# A minibinder against the N-acetylgalactosamine-specific PTS system EIIA component 2

The target is EIIA component 2 of the N-acetylgalactosamine-specific phosphotransferase system of Enterobacterales, possibly just one domain of it. Its site is a largely hydrophobic surface of helices and loops around an exposed strand edge. Structures and outcomes here were computed, not measured, with each binding change reflecting how a prediction model judged the variant's interface.

Target: MLSIILTGHGGFASGMEKAMKQILGEQSQFIAIDFPETSSTALLTSQLEEAIAQLDCEDGIVFLTDLLGGTPFRVASTLAMQNRAVK

Starting binder, 70 residues: SSREEIAQLFKDLAEEIRRERGEAEESVFQVDDDTTVVALDAGGLSGDELAEAFANSEEFRELIRRALRQ

Predicted complex (target, then binder):
Amino acid sequence: MLSIILTGHGGFASGMEKAMKQILGEQSQFIAIDFPETSSTALLTSQLEEAIAQLDCEDGIVFLTDLLGGTPFRVASTLAMQNRAVK
Amino acid sequence: SSREEIAQLFKDLAEEIRRERGEAEESVFQVDDDTTVVALDAGGLSGDELAEAFANSEEFRELIRRALRQ
Repeated sequence: MLSIILTGHGGFASGMEKAMKQILGEQSQFIAIDFPETSSTALLTSQLEEAIAQLDCEDGIVFLTDLLGGTPFRVASTLAMQNRAVK
Repeated sequence: SSREEIAQLFKDLAEEIRRERGEAEESVFQVDDDTTVVALDAGGLSGDELAEAFANSEEFRELIRRALRQ
């Protein structure tokens, strides 16, 4: 099953997750991680690393981010490229 | 599967948002065979505003229902 990680500024990820649960019910292989003003690049990186480790990414992973070039996009892209380099 | 259809729906939405804004930059980035990064660039909406818009969108709800049709 394809894994999906939502992340974005403020409440983007948790809001989208709430909408998805209302429409679709509970979903497996799906994690939402917010990037509020109280967060940091380092914290977000750790949270995304934990999400990747918790998910069974055998069938692949899609990161859904709110803004091109924003911190959530850059962290997700960095982790995606690190995973490719290891393989 | 329904999960892959949901992912494709978000990819298509990201491309449509970018096209509507007249931007030439890509919004879907295939990093390798197993990993994709998508940017949902909604023209200055905050993450909260974007999430609220999707939650209330009848078009988005209908697309999700079609993706889950058994």

The binder's second strand paired with target I61 to T65, and its helices lay against the target helix carrying M16 and I23. Each round was made from, and compared with, the baseline, meaning the best design so far.

## Round 1: V31T, D48S

V31T with D48S gave a predicted loss, and the binder could not be placed confidently. Binder V31, in the first strand, had packed against target A80 and M81, where threonine's hydroxyl may be a poor fit. Binder D48, in the second helix, had no stable contact.

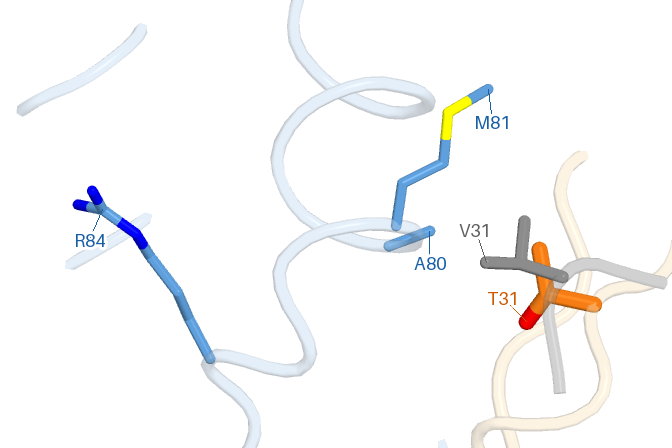
V31T beside target A80, M81 and R84, with the old side chain gray, the new one orange and target residues blue. Only one of the repeated predictions is pictured each time, with dashes for its possible hydrogen bonds; the description keeps to bonds found in a majority of the models.

## Round 2: E26D, V38S, F54E

Combining E26D, V38S and F54E brought a large predicted loss and no reliable pose. Binder V38, in the pairing strand, had rested on target L64, and binder F54, in the second helix, on target M16. Making both polar probably removed hydrophobic support. Binder E26 had only grazed target L68.

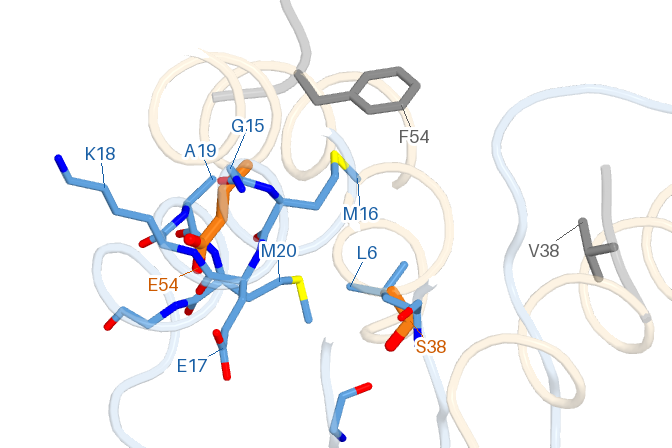
V38S and F54E, overlaid on the earlier design's pose, near target M16, A19 and M20.

## Round 3: R18H, D32E, L40F

R18H, D32E and L40F together produced a large predicted loss, leaving the placement uncertain. Binder L40 had packed on target F12 and made a backbone hydrogen bond with target T65, so a rigid ring might have crowded the strand pair. Binder D32 had met target R84, while binder R18 was peripheral.

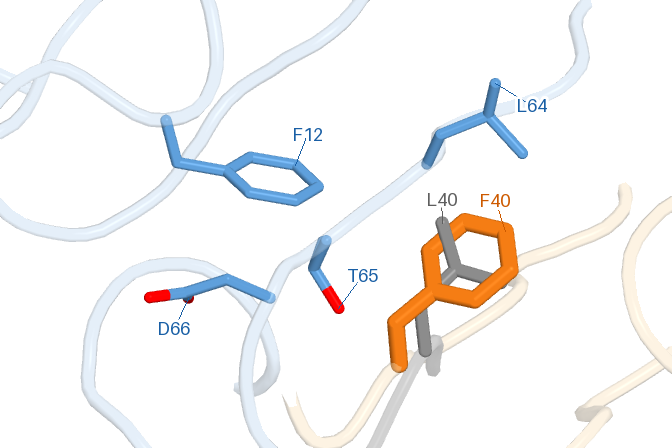
L40F near target F12, L64, T65 and D66.

## Round 4: F10V, G47V, A51S

With F10V, G47V and A51S came a predicted loss and no dependable model of the complex. Binder F10, in the first helix, had covered target M16, M20 and L64. In the binder's second helix, G47 and A51 had lain near target F12 and G15 respectively, where added bulk or polarity may have interfered.

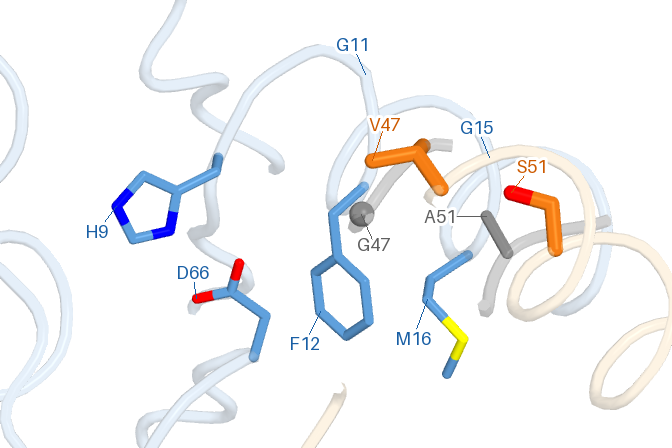
A51S and G47V near target G11, F12, G15 and M16.

## Round 5: V31R, L68V

The pair V31R and L68V led to a predicted loss, with the pose unresolved. A long, charged side chain replaced the valine facing target A80 and M81, and binder L68, the third helix's contact with target L24, was shortened. Either could have weakened the hydrophobic packing.

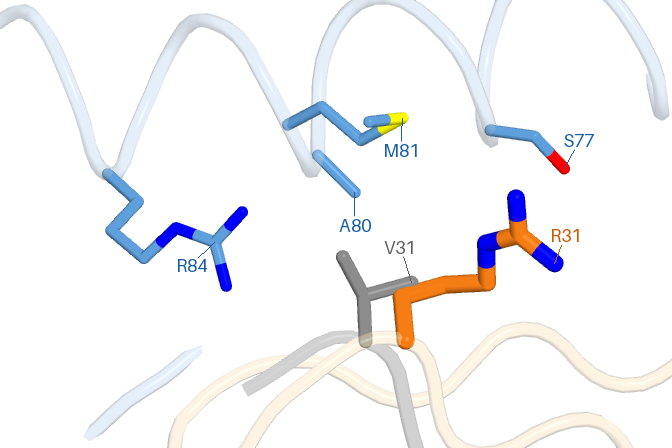
V31R near target S77, A80, M81 and R84.

## Round 6: V38I, A55L

V38I and A55L yielded a predicted gain and became the baseline. Binder I38 kept its strand hydrogen bonds and reached target V62 as well as L64. In the second helix, binder L55 packed on target A19, which alanine had hardly reached. Both plausibly filled spare room.

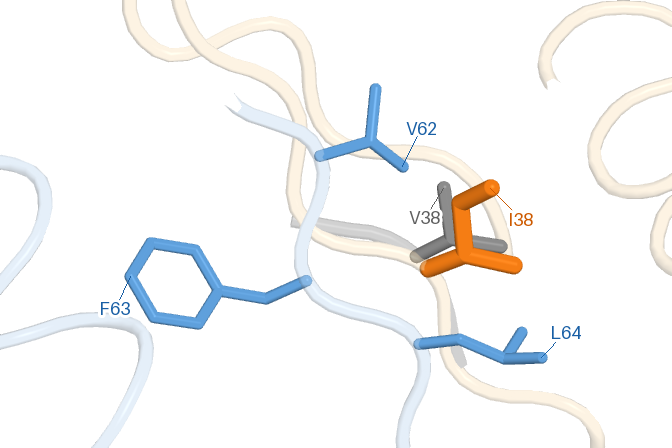
V38I beside target V62, F63 and L64.

## Round 7: D34L, A51G, A67V, R69G

D34L, A51G, A67V and R69G made a predicted gain, and all were kept. In the loop before the pairing strand, binder L34 retained the backbone bond to target I61 and added packing on target G60. Removing a negative charge near target E58 and D59 may also have helped.

Binder G51 loosened its contact with target G15, binder V67 made no lasting contact, and binder G69 brushed target L24. Binder L40 traded packing on target F12 for a backbone bond to target D66.

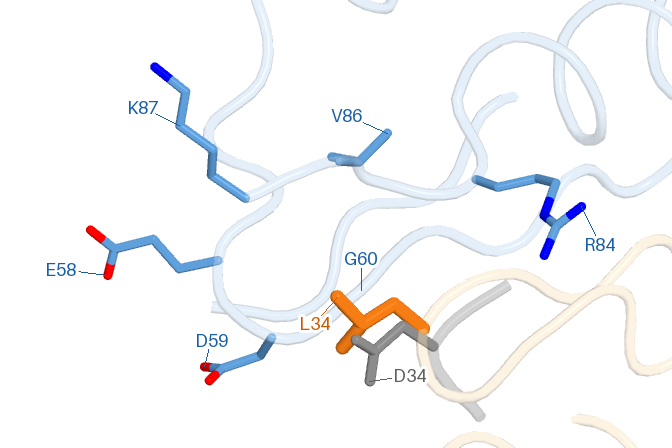
D34L near target E58, D59 and G60.

## Round 8: I38V, L40R

I38V plus L40R caused a large predicted loss, and no trustworthy pose emerged. Valine at binder position 38 had been compatible with the starting pose, so suspicion fell on arginine, which put a charge into a hydrophobic stretch where the binder paired with target T65 and D66.

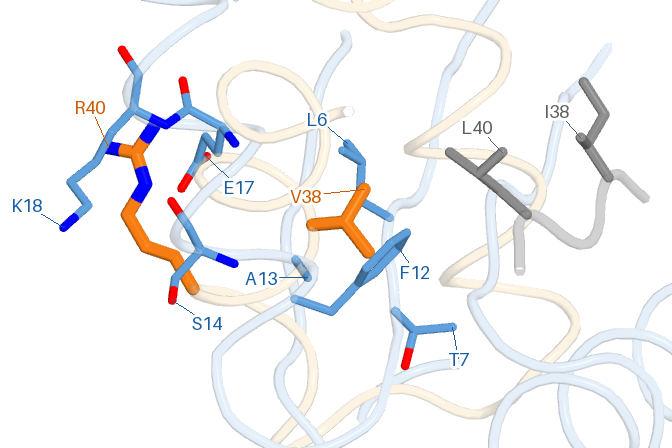
I38V and L40R, overlaid on the earlier design's pose, near target L6, T7 and F12.

## Round 9: F54M, I64L

For F54M with I64L the result was a large predicted gain, and both entered the baseline. Binder M54 added target A19 to its contacts with M16 and M20. In the third helix, binder L64 added target M20 to I23 and L24. Binder F60 and R65 also engaged target I23. Flexible methionine and differently branched leucine probably fitted this helix more closely, though their shares could not be separated.

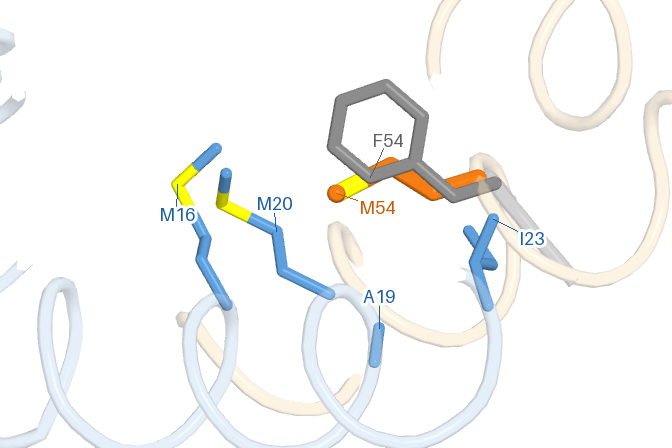
F54M against target M16, A19, M20 and I23.

## Round 10: S27T, D41E

S27T and D41E resulted in a large predicted loss. Binder E41, at the end of the pairing strand, added backbone-directed hydrogen bonds to target D66 and L68. However, binder L40 lost its bond to target D66, binder M54 left target M16, and first-strand T27 no longer grazed target L68. The new bonds may have come at the expense of fit elsewhere.

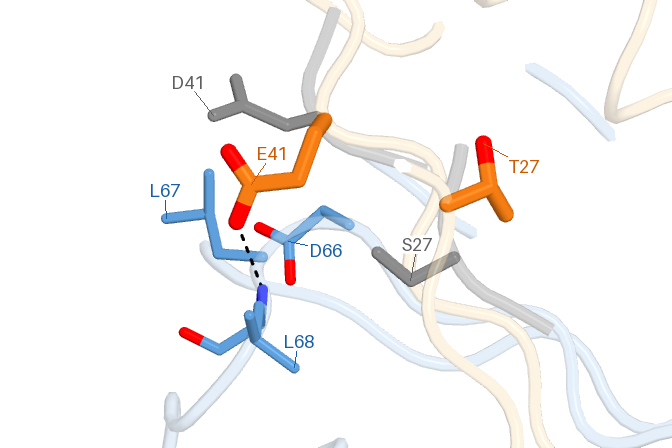
D41E and S27T near target D66, L67 and L68.

## Round 11: S27R, T35E, L40M

A large predicted loss followed S27R, T35E and L40M. Binder M40 packed on target F12, M16 and L64 but gave up the bond to target D66, and binder M54 lost target M16. Binder E35 kept target A80 while losing I61 and F63, suggesting that a charge suited that hydrophobic patch poorly. Binder R27 stayed marginal.

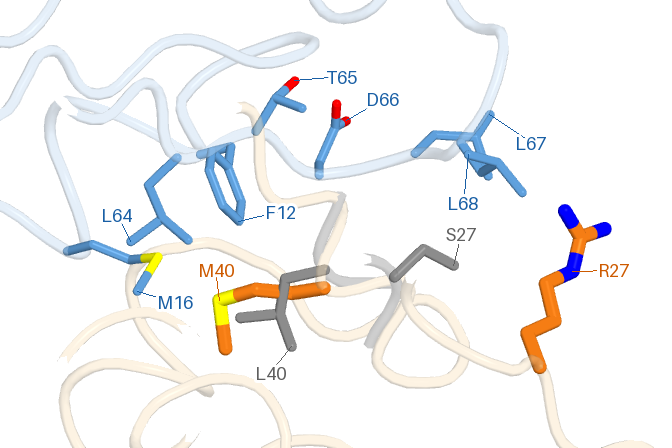
L40M and S27R near target F12, M16, L64 and L68.

## Round 12: R3Y, L40I

R3Y alongside L40I registered a predicted loss. In the first helix, binder Y3 only skimmed target L2 and V62, where arginine had packed. Binder I40 gained target L64 but lost the backbone bond to target D66, so either substitution could have contributed.

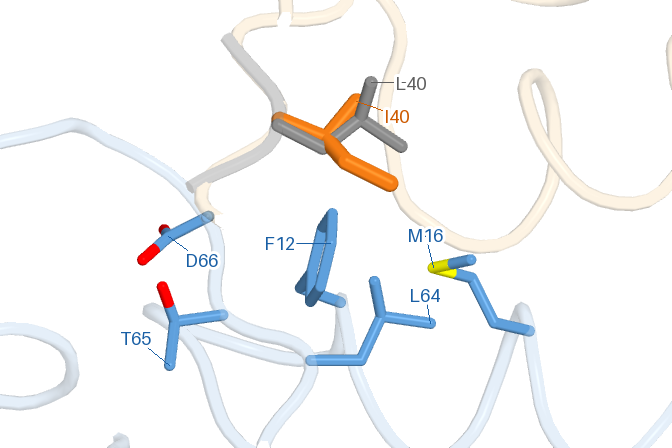
L40I near target F12, L64, T65 and D66.

## Round 13: R3P, D12R, T36V

R3P, D12R and T36V delivered a predicted gain and were carried forward. Binder P3 kept target L2 and V62, and binder I6 now packed on both. Binder V36 preserved the backbone bonds to target I61 and F63, while binder R12 stayed off the interface. Proline is well tolerated at a helix start and valine favors strands, which may have steadied the fit.

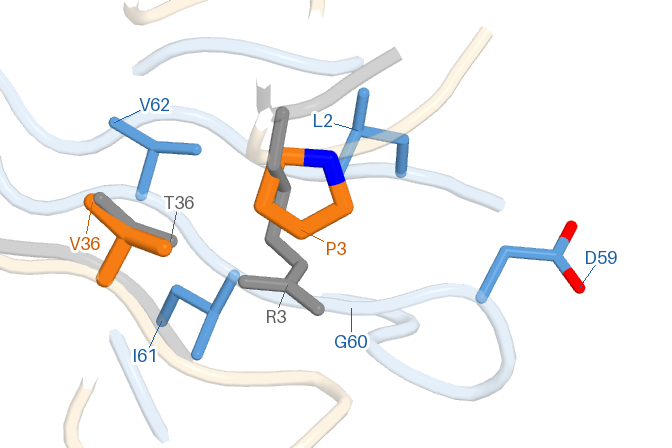
R3P and T36V near target L2, I61 and V62.

## Round 14: F10V, D41E, Q70N

F10V, D41E and Q70N left predicted binding about unchanged and were not adopted. Binder V10 kept target L64 but lost M16 and M20, binder E41 again bonded to the backbone of target L68, and terminal N70 remained marginal. Opposing effects may have cancelled. Neither F10V nor D41E therefore seemed a sufficient explanation for the earlier losses.

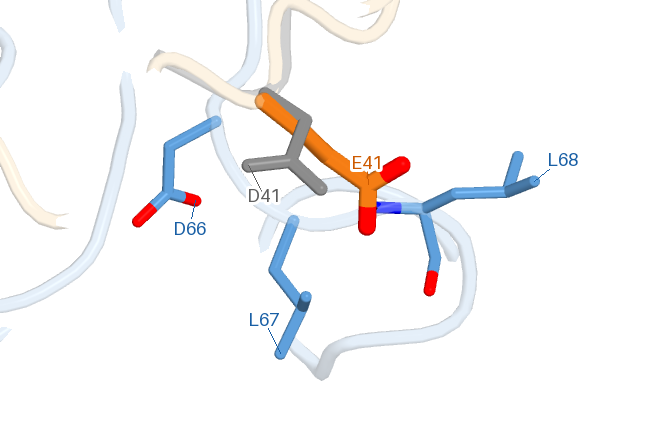
D41E beside target D66, L67 and L68.

## Round 15: F29L, Q30E

Predicted binding held roughly level with F29L and Q30E, so the baseline stood. In the first strand, binder L29 kept target F73 but lost target L68, which binder S27 picked up. Binder E30 had no stable contact. An aromatic ring seemed dispensable here.

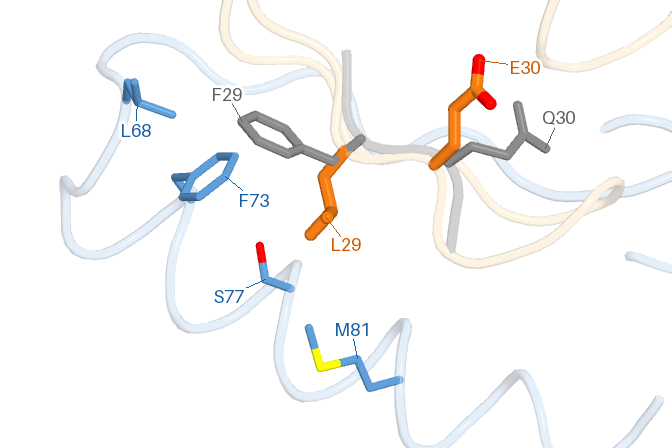
F29L and Q30E near target L68, F73, S77 and M81.

## Round 16: V36W, V37M, L64H, L68E

V36W, V37M, L64H and L68E incurred a large predicted loss, and the pose shifted. Binder W36 kept the strand bonds, and binder M37 reached further, to target A76 and S77. But binder H64 lost target M20 and I23, and binder E68 lost target I4 and L24. Polar side chains probably undid the third helix's packing, though tryptophan's bulk may have contributed.

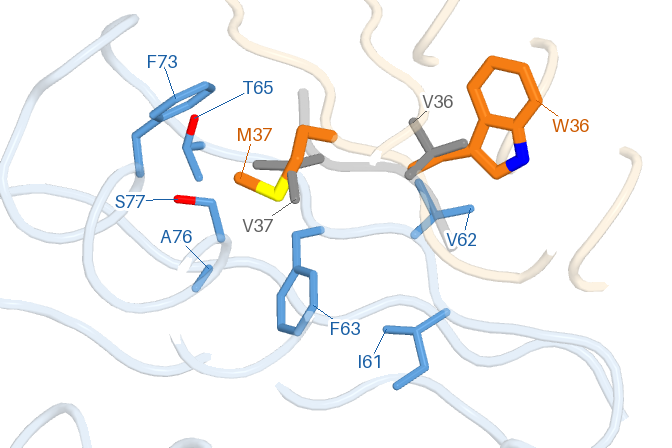
V37M and V36W near target I61, F63, F73 and A76.

## The final design

The best design came from round 13, with a confidently modelled interface and a large predicted gain over the start. It carried R3P, D12R, D34L, T36V, V38I, A51G, F54M, A55L, I64L, A67V and R69G.

Final binder: SSPEEIAQLFKRLAEEIRRERGEAEESVFQVDDLTVVIALDAGGLSGDELGEAMLNSEEFRELLRRVLGQ

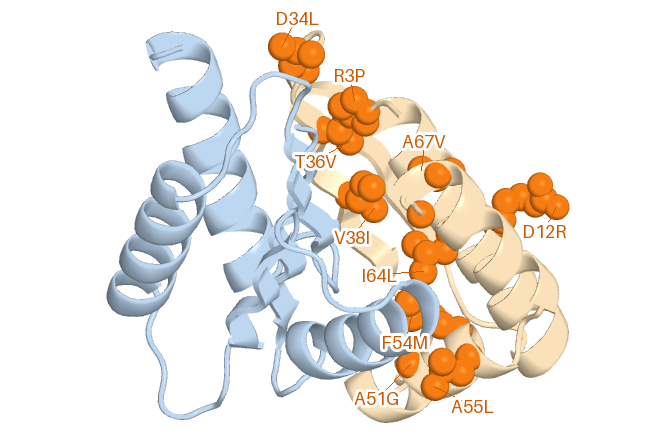
The whole final complex, with the target pale blue, the binder pale orange and side chains that differ from the start as orange spheres.

## What the target wants

The predictions favored backbone pairing of binder residues 34 to 40 with target I61 to D66, supported by hydrophobic side chains: L34 at target G60, V37 at target F63 and F73, and I38 at target V62 and L64. They also favored aliphatic binder residues, M54, L55, L64 and L68, along target M16 to L24. Binder P3 and I6 covered target L2 and V62, and binder V31 covered target A80 and M81.

The predictions argued against polar or charged replacements at binder positions 31, 38, 54, 64 and 68, and against a charge at 35. Every variant that replaced binder L40 showed a predicted loss, even when it added contacts, whereas positions 10 and 29 tolerated smaller hydrophobic residues in the later baseline. Because substitutions always came in groups, these preferences remain inferences.